Client: The target is a winged helix-turn-helix transcriptional regulator from the Terrabacteria group, possibly just one domain of it: MMDVGRREVMVGTDGADGTAVELTPTEFTLLHTLLQSPGYVFTRSELIERGLGHEYLGMDRTLDSHIKNLRRKIEPDPKNPTLIQTVYGIGYRLAEP

The starting design is a 78-residue minibinder: SELEEDIRRARRAYRRAVARGLFSETTQELFEIGYRQFRSAMREKKPGRARIAFRIMRRLLARILRAEDEEEEEEEEE

Backbone model:
Amino acid sequence: MMDVGRREVMVGTDGADGTAVELTPTEFTLLHTLLQSPGYVFTRSELIERGLGHEYLGMDRTLDSHIKNLRRKIEPDPKNPTLIQTVYGIGYRLAEP
Amino acid sequence: SELEEDIRRARRAYRRAVARGLFSETTQELFEIGYRQFRSAMREKKPGRARIAFRIMRRLLARILRAEDEEEEEEEEE
Repeated sequence: MMDVGRREVMVGTDGADGTAVELTPTEFTLLHTLLQSPGYVFTRSELIERGLGHEYLGMDRTLDSHIKNLRRKIEPDPKNPTLIQTVYGIGYRLAEP
Repeated sequence: SELEEDIRRARRAYRRAVARGLFSETTQELFEIGYRQFRSAMREKKPGRARIAFRIMRRLLARILRAEDEEEEEEEEE
């Protein structure tokens, strides 16, 4: 059970003190996009356009890094993601059980 | 149902945290979208989708409130 947690209700200072997890603008846009259509496989191009802009240099590696960072913030175990799934050769989706 | 009770508790904790200024506007927006997706999934009788939305909402809440991960003290490890 991952519910280890005692909650620290003193959190009002994100960042240095706690595990404060504010999503970067890019991470927000990616999660926002995935949440709009759970189960839909968004291509890498679709995600790059919505999160990074139409023609972004280094698109594939930049997207993958943002997904990795997003997983670190929202997955119970980022090494074994169960919320954001990679669809090999295509892109990413929000899991659909 | 247990899932609906869980979402009610999470929304209550969320509202308290918002009142205390503990959530950024972007995190509030994500929580609200997660809640809408949860309700839509329950209306469509898709509890698996609802469960996914709830888990995202719970993670957002726990991260913001500095989740008390008693068995998951690795946060110091980052």

What is the site like?

Consultant: The target's helices contribute Phe28, Leu31, His32, Leu35, Lys73 and Ile74, and a strand adds Leu94. Loops supply the rest, including Val21 to Leu23, Gln36 to Pro38, Leu83, and Ala95 to Pro97. Every structure and effect here comes from comparing computed models, with nothing measured. The starting design, our first lead, has no reliable placement on the target.

Client: Does lysine in place of the binder's Glu72 outperform that lead?

Consultant: No, they are predicted to perform alike. Reversing this loop residue's charge leaves the binder without a dependable pose.

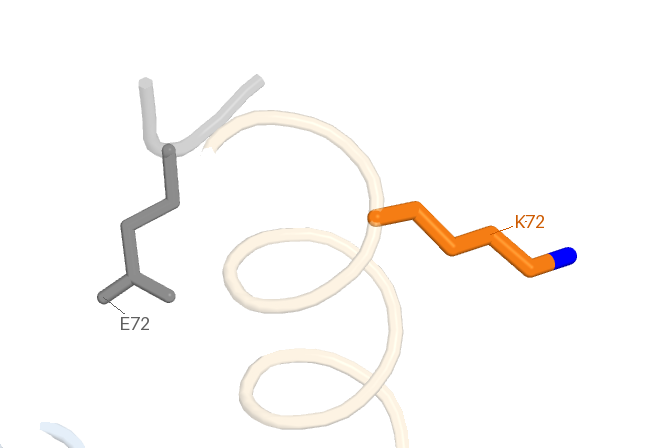
Lysine in place of Glu72, overlaid, with the old side chain gray, the new one orange, and no target residue (otherwise blue) near enough to draw. Throughout, dashed lines are the polar contacts of just the one model drawn; the text follows the consensus of the predictions, so the two can differ.

Client: Is methionine in place of Glu29 an upgrade?

Consultant: No, a predicted downgrade. The position is in the binder's second helix, but neither version docks convincingly, so contacts cannot explain it.

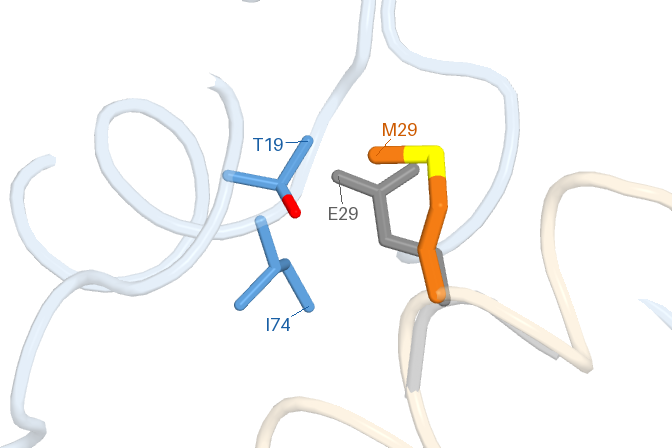
Methionine in place of Glu29, overlaid, with target Thr19 and Ile74.

Client: Should leucine in place of Ala53 bind worse than the current lead?

Consultant: No, it should bind far better, and it becomes the lead. A credible pose appears, with Leu53 in the third helix resting against target Pro38. Leucine probably reaches a nonpolar surface that alanine is too short to cover.

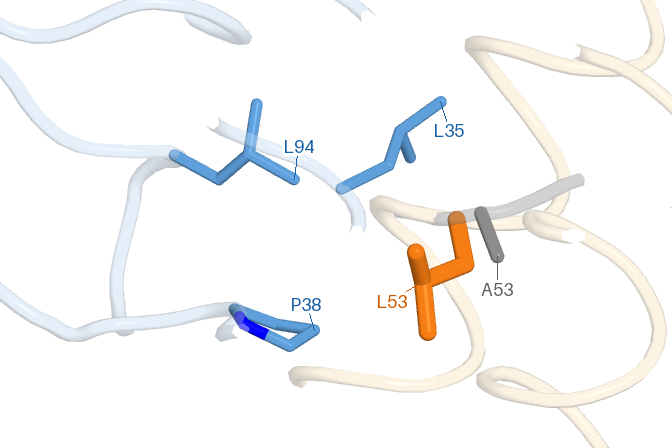
Leucine in place of Ala53, with target Leu35, Pro38 and Leu94.

Client: Does phenylalanine in place of Leu30 strengthen the hold?

Consultant: No, predicted binding gets much weaker. Leu30, in the second helix, nestles among target Phe28, Leu31, His32 and Leu35. With phenylalanine the pose becomes unreliable, suggesting that a broad, rigid ring does not fit there.

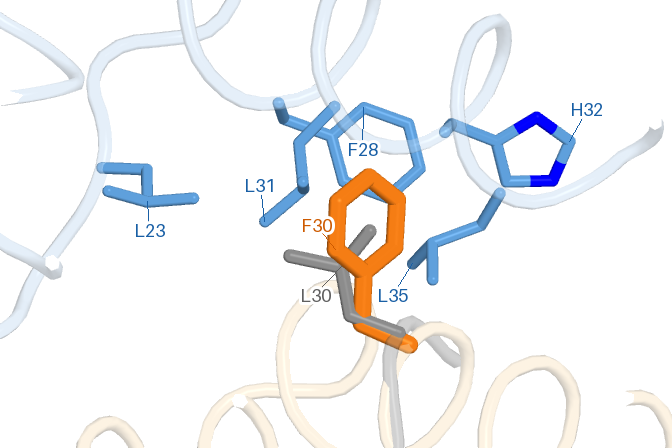
Phenylalanine in place of Leu30, overlaid, with target Phe28, Leu31, His32 and Leu35.

Client: Does leucine in place of Arg49 weaken or strengthen binding?

Consultant: It weakens it in the prediction. From the third helix, Arg49 lies against target Pro38, hydrogen-bonds to its backbone and forms a salt bridge with Glu96. Leucine keeps only the packing, and the pose shifts. Losing those polar links is the likely cost.

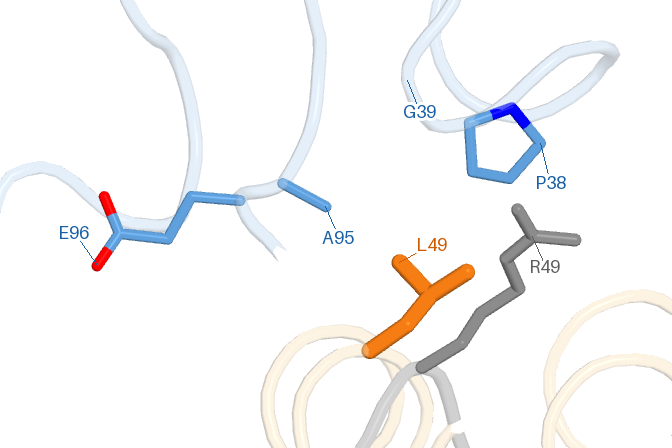
Leucine in place of Arg49, with target Pro38 and Glu96.

Client: How would you categorise arginine in place of Glu29?

Consultant: Affinity-neutral, as modelled. Glu29 touches target Phe28 and His32 and hydrogen-bonds to the histidine. Arginine retains only Phe28, so that bond seems dispensable.

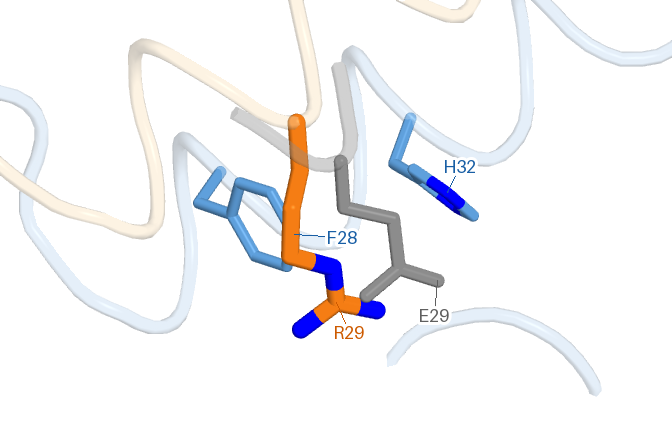
Arginine in place of Glu29, with target Phe28 and His32.

Client: Does lysine in place of Ala62 outperform the current lead?

Consultant: No, they should perform alike. The pose moves, but neither residue at this third-helix position makes lasting contact with the target.

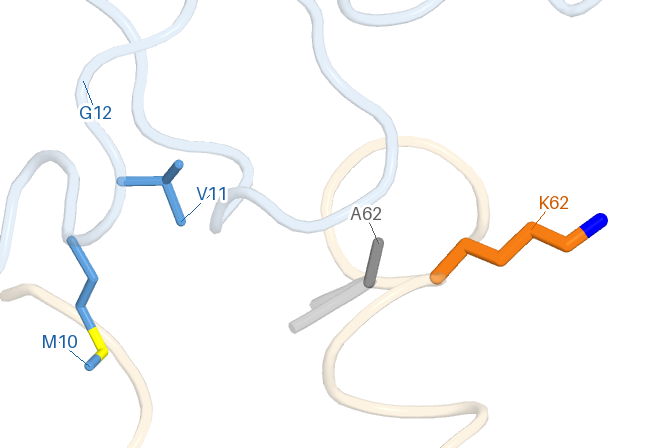
Lysine in place of Ala62, with target Met10, Val11 and Gly12.

Client: Is arginine in place of Leu30 an upgrade?

Consultant: No, a large predicted downgrade. Leucine's fit against target Phe28, Leu31, His32 and Leu35 gives way to an uncertain pose. Burying a long, charged side chain in that mostly nonpolar patch is probably costly.

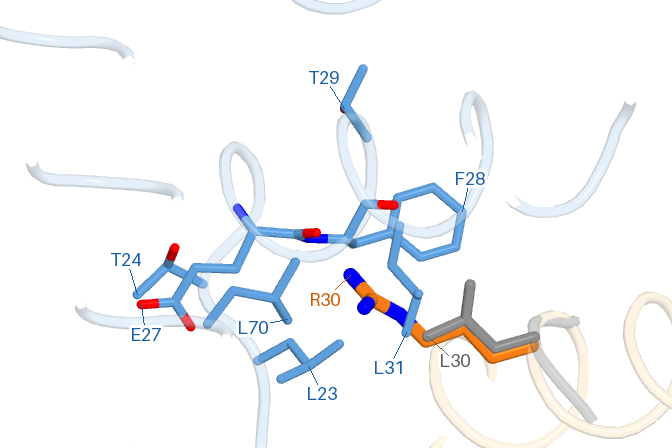
Arginine in place of Leu30, overlaid, with target Leu23, Glu27, Phe28 and Leu31.

Client: Should valine in place of Gly48 bind worse?

Consultant: Yes, it is expected to bind worse than the lead. Gly48, in the third helix, only grazes target Pro97, while valine packs against it. That added contact does not explain the loss, though a branched side chain might strain the local backbone.

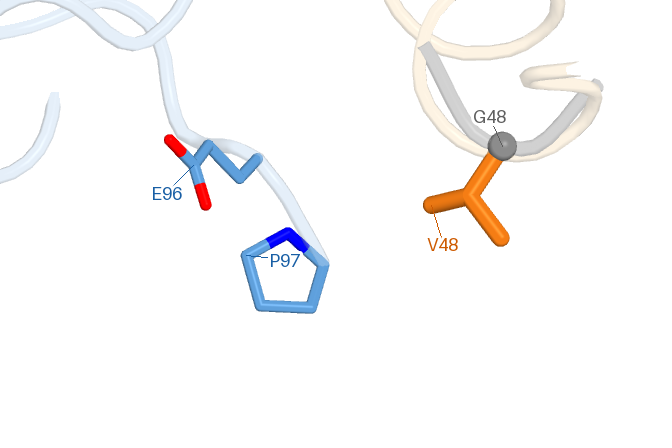
Valine in place of Gly48, with target Glu96 and Pro97.

Client: Does methionine in place of Glu71 strengthen the hold?

Consultant: No, predicted binding stays roughly where it is. Glu71, late in the third helix, has no stable partner. Methionine reaches target Arg7 in a shifted pose, but this peripheral contact apparently adds little.

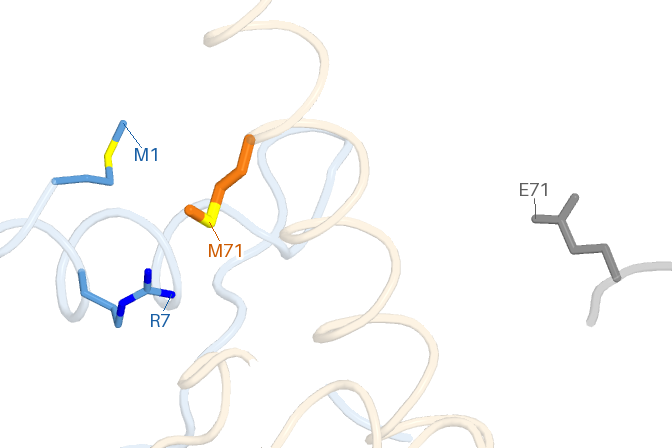
Methionine in place of Glu71, overlaid, with target Met1 and Arg7.

Client: Does leucine in place of Ile64 weaken or strengthen binding?

Consultant: Neither; the prediction is steady. At this third-helix position, neither isomer consistently touches the target. Binder Ile56 gains a contact with target Leu31, without evident benefit.

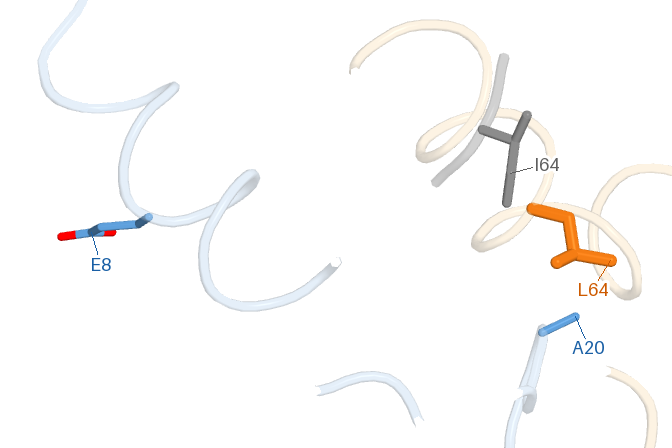
Leucine in place of Ile64, with target Glu8 and Ala20.

Client: Which category fits phenylalanine in place of Arg63?

Consultant: Affinity-neutral, by prediction. Arg63, also in the third helix, leans on target Ala20, whereas phenylalanine just brushes Gly18. The ring seems to find little to settle against.

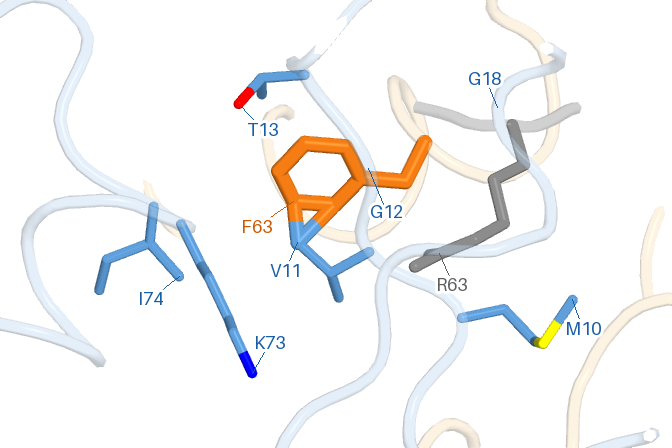
Phenylalanine in place of Arg63, with target Gly18, Lys73 and Ile74.

Client: Take valine in place of Ser24, tyrosine in place of Ile56 and leucine in place of Ile64 together. Does that variant outperform the current lead?

Consultant: No, it is predicted to underperform badly, and no trustworthy pose remains. Ser24, in a loop, and Ile64 have no regular target partners in the lead, while Ile56 in the third helix sits on target Leu83 and Leu94. Crowding by the bulkier, more polar tyrosine is plausible. The Ile64 mutation is neutral alone, but the other two are not separated.

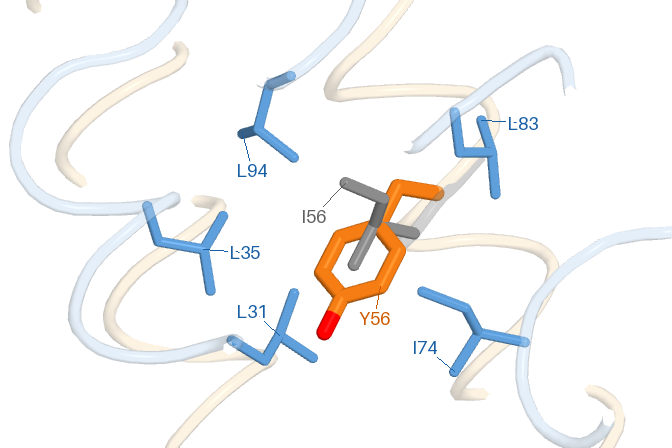
Tyrosine in place of Ile56, overlaid, with target Leu31, Leu83 and Leu94.

Client: Is valine in place of Ile52 an upgrade?

Consultant: Yes, a predicted upgrade, and it joins Leu53 in the lead. Ile52, in the third helix, touches only target Leu83; valine also meets Ala95 and Pro97. Being one carbon smaller may let it sit closer while staying nonpolar.

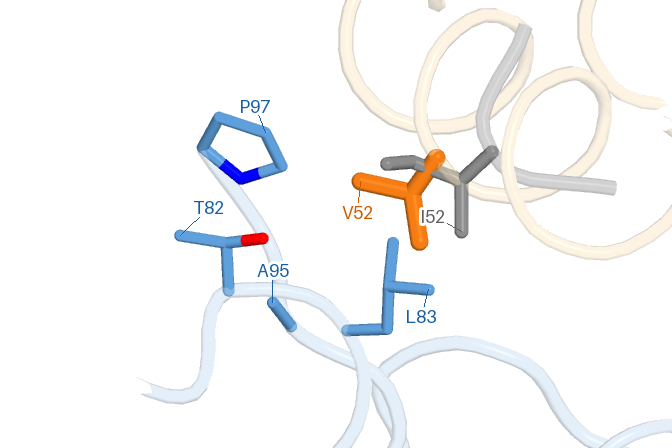
Valine in place of Ile52, with target Leu83, Ala95 and Pro97.

Client: Should glutamate in place of Val52 bind worse?

Consultant: Yes, it should be far worse than the lead. Valine's seat on target Leu83, Ala95 and Pro97 is replaced by no dependable pose at all. Those side chains offer a carboxylate no partner, which likely explains it.

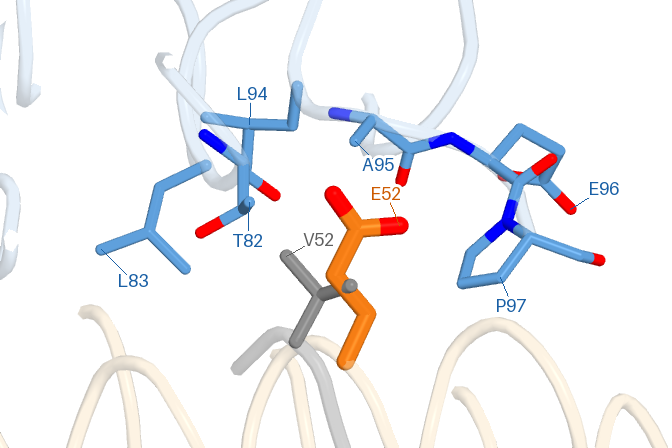
Glutamate in place of Val52, overlaid, with target Leu83, Ala95 and Pro97.

Client: Does glutamine in place of Phe23 strengthen the hold?

Consultant: No, modelled binding gets weaker. Neither residue at this binder loop position steadily contacts the target, yet binder Val52 loses target Ala95. The effect looks indirect; perhaps phenylalanine helps brace the binder's fold.

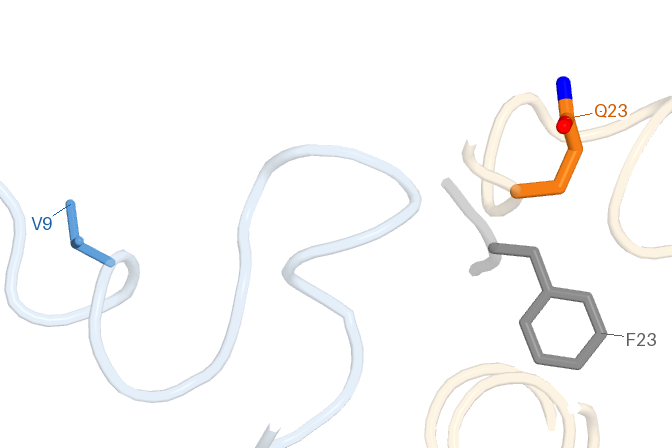
Glutamine in place of Phe23, with target Val9.

Client: Do methionine in place of both Leu30 and Leu60, plus leucine in place of Ile64, weaken or strengthen binding?

Consultant: Together they weaken predicted binding greatly. The pose shifts, and Met30 adds target Leu35 to leucine's current partners, Phe28, Leu31 and His32. In the third helix, Leu60 skims target Val21, whereas Met60 rests on Leu23; position 64 stays unengaged. These contacts do not account for the drop. Methionine's flexibility may cost something, but no single mutation can be blamed.

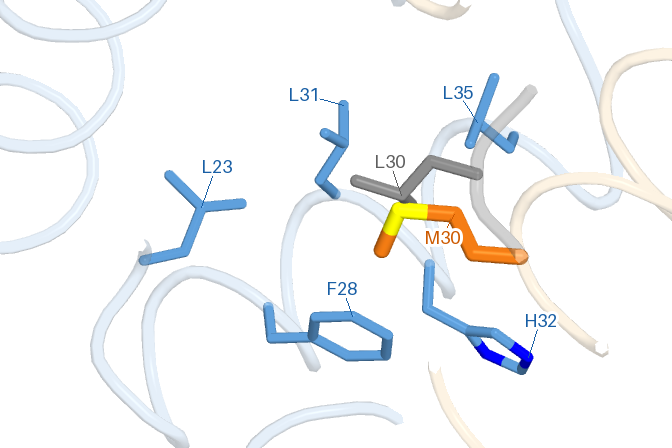
Methionine in place of Leu30, with target Phe28, Leu31, His32 and Leu35.

Client: How would you categorise methionine in place of Thr27, combined with leucine in place of both Ile33 and Arg63?

Consultant: Affinity-enhancing, as computed, and all three enter the lead. The binder repositions. In its second helix, Thr27's glancing touch on target Val21 becomes Met27 packing against Leu23, and Leu33 adds His32 to isoleucine's contact with Leu35. Arg63, by now against target Thr19, gives way to Leu63 on Val21 and Leu23. Broader nonpolar coverage probably helps, though the credit belongs to the set.

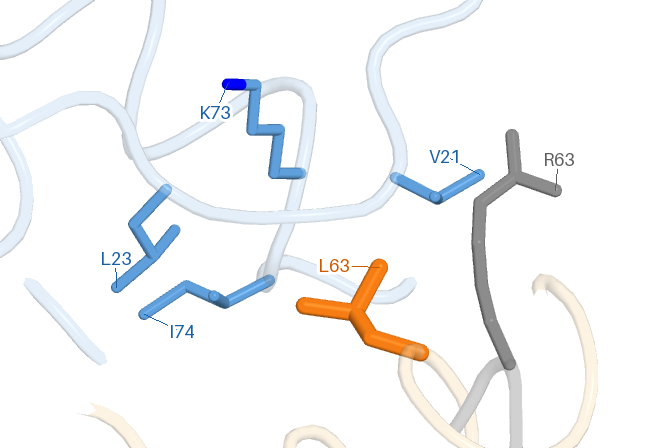
Leucine in place of Arg63, overlaid, with target Val21, Leu23, Lys73 and Ile74.

Client: Does aspartate in place of Thr26 outperform the current lead?

Consultant: No, they are expected to perform alike, so threonine stays. Both lie against target Phe28 from the second helix, suggesting an edge position that tolerates charge.

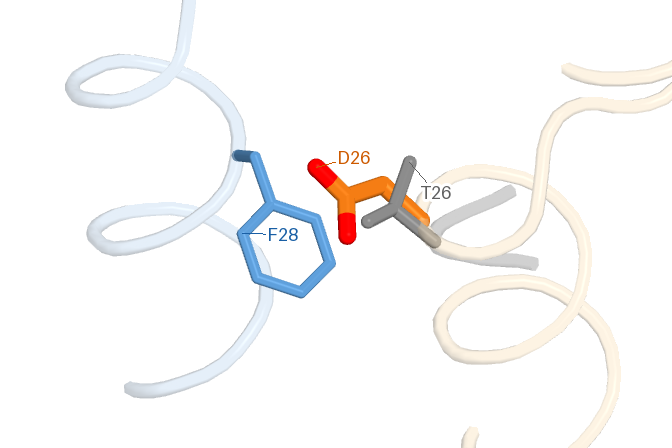
Aspartate in place of Thr26, with target Phe28.

Client: Which design is best overall?

Consultant: The one carrying Met27, Leu33, Val52, Leu53 and Leu63. It has a confidently modelled interface and is predicted to bind far better than the start: SELEEDIRRARRAYRRAVARGLFSETMQELFELGYRQFRSAMREKKPGRARVLFRIMRRLLALILRAEDEEEEEEEEE

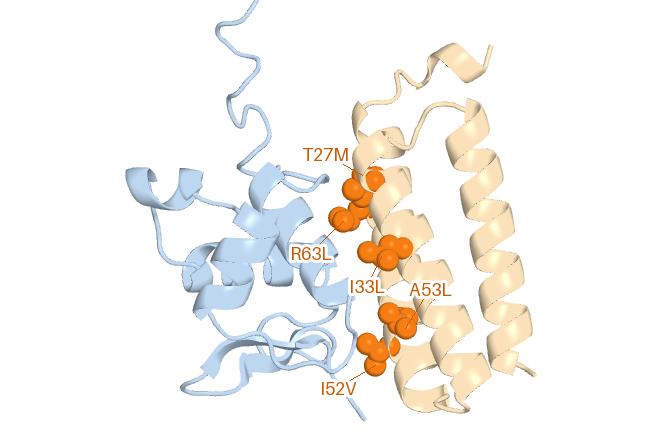
The final complex, with the target pale blue, the binder pale orange and the mutated side chains as orange spheres.

Client: What does this target want from a binder?

Consultant: The predictions favor well-fitted aliphatic side chains on two binder helices. The second offers Leu30 to target Phe28, Leu31 and His32, and Leu33 to His32 and Leu35. The third puts Leu53 on Pro38, the small Val52 on Ala95 and Pro97, and Ile56 on Leu83 and Leu94. Binder Met27 and Leu63 cover target Leu23, with Leu63 also on Val21, though they and Leu33 are supported only as a group.

Around that core, the models favor binder Arg49 pairing with target Glu96. Binder Gln37 hydrogen-bonds to the backbone of target Leu35 and Gln36, and binder Arg59 to that of Ile74, although neither is varied here.

On the binder, the predictions argue against charge at 30 or 52, an aromatic ring at 30, valine at 48, and trading Phe23 for glutamine. Tyrosine at 56 is suspect but not isolated. Extra contacts alone guarantee nothing: the favored side chains appear to be those that match this surface in both size and polarity.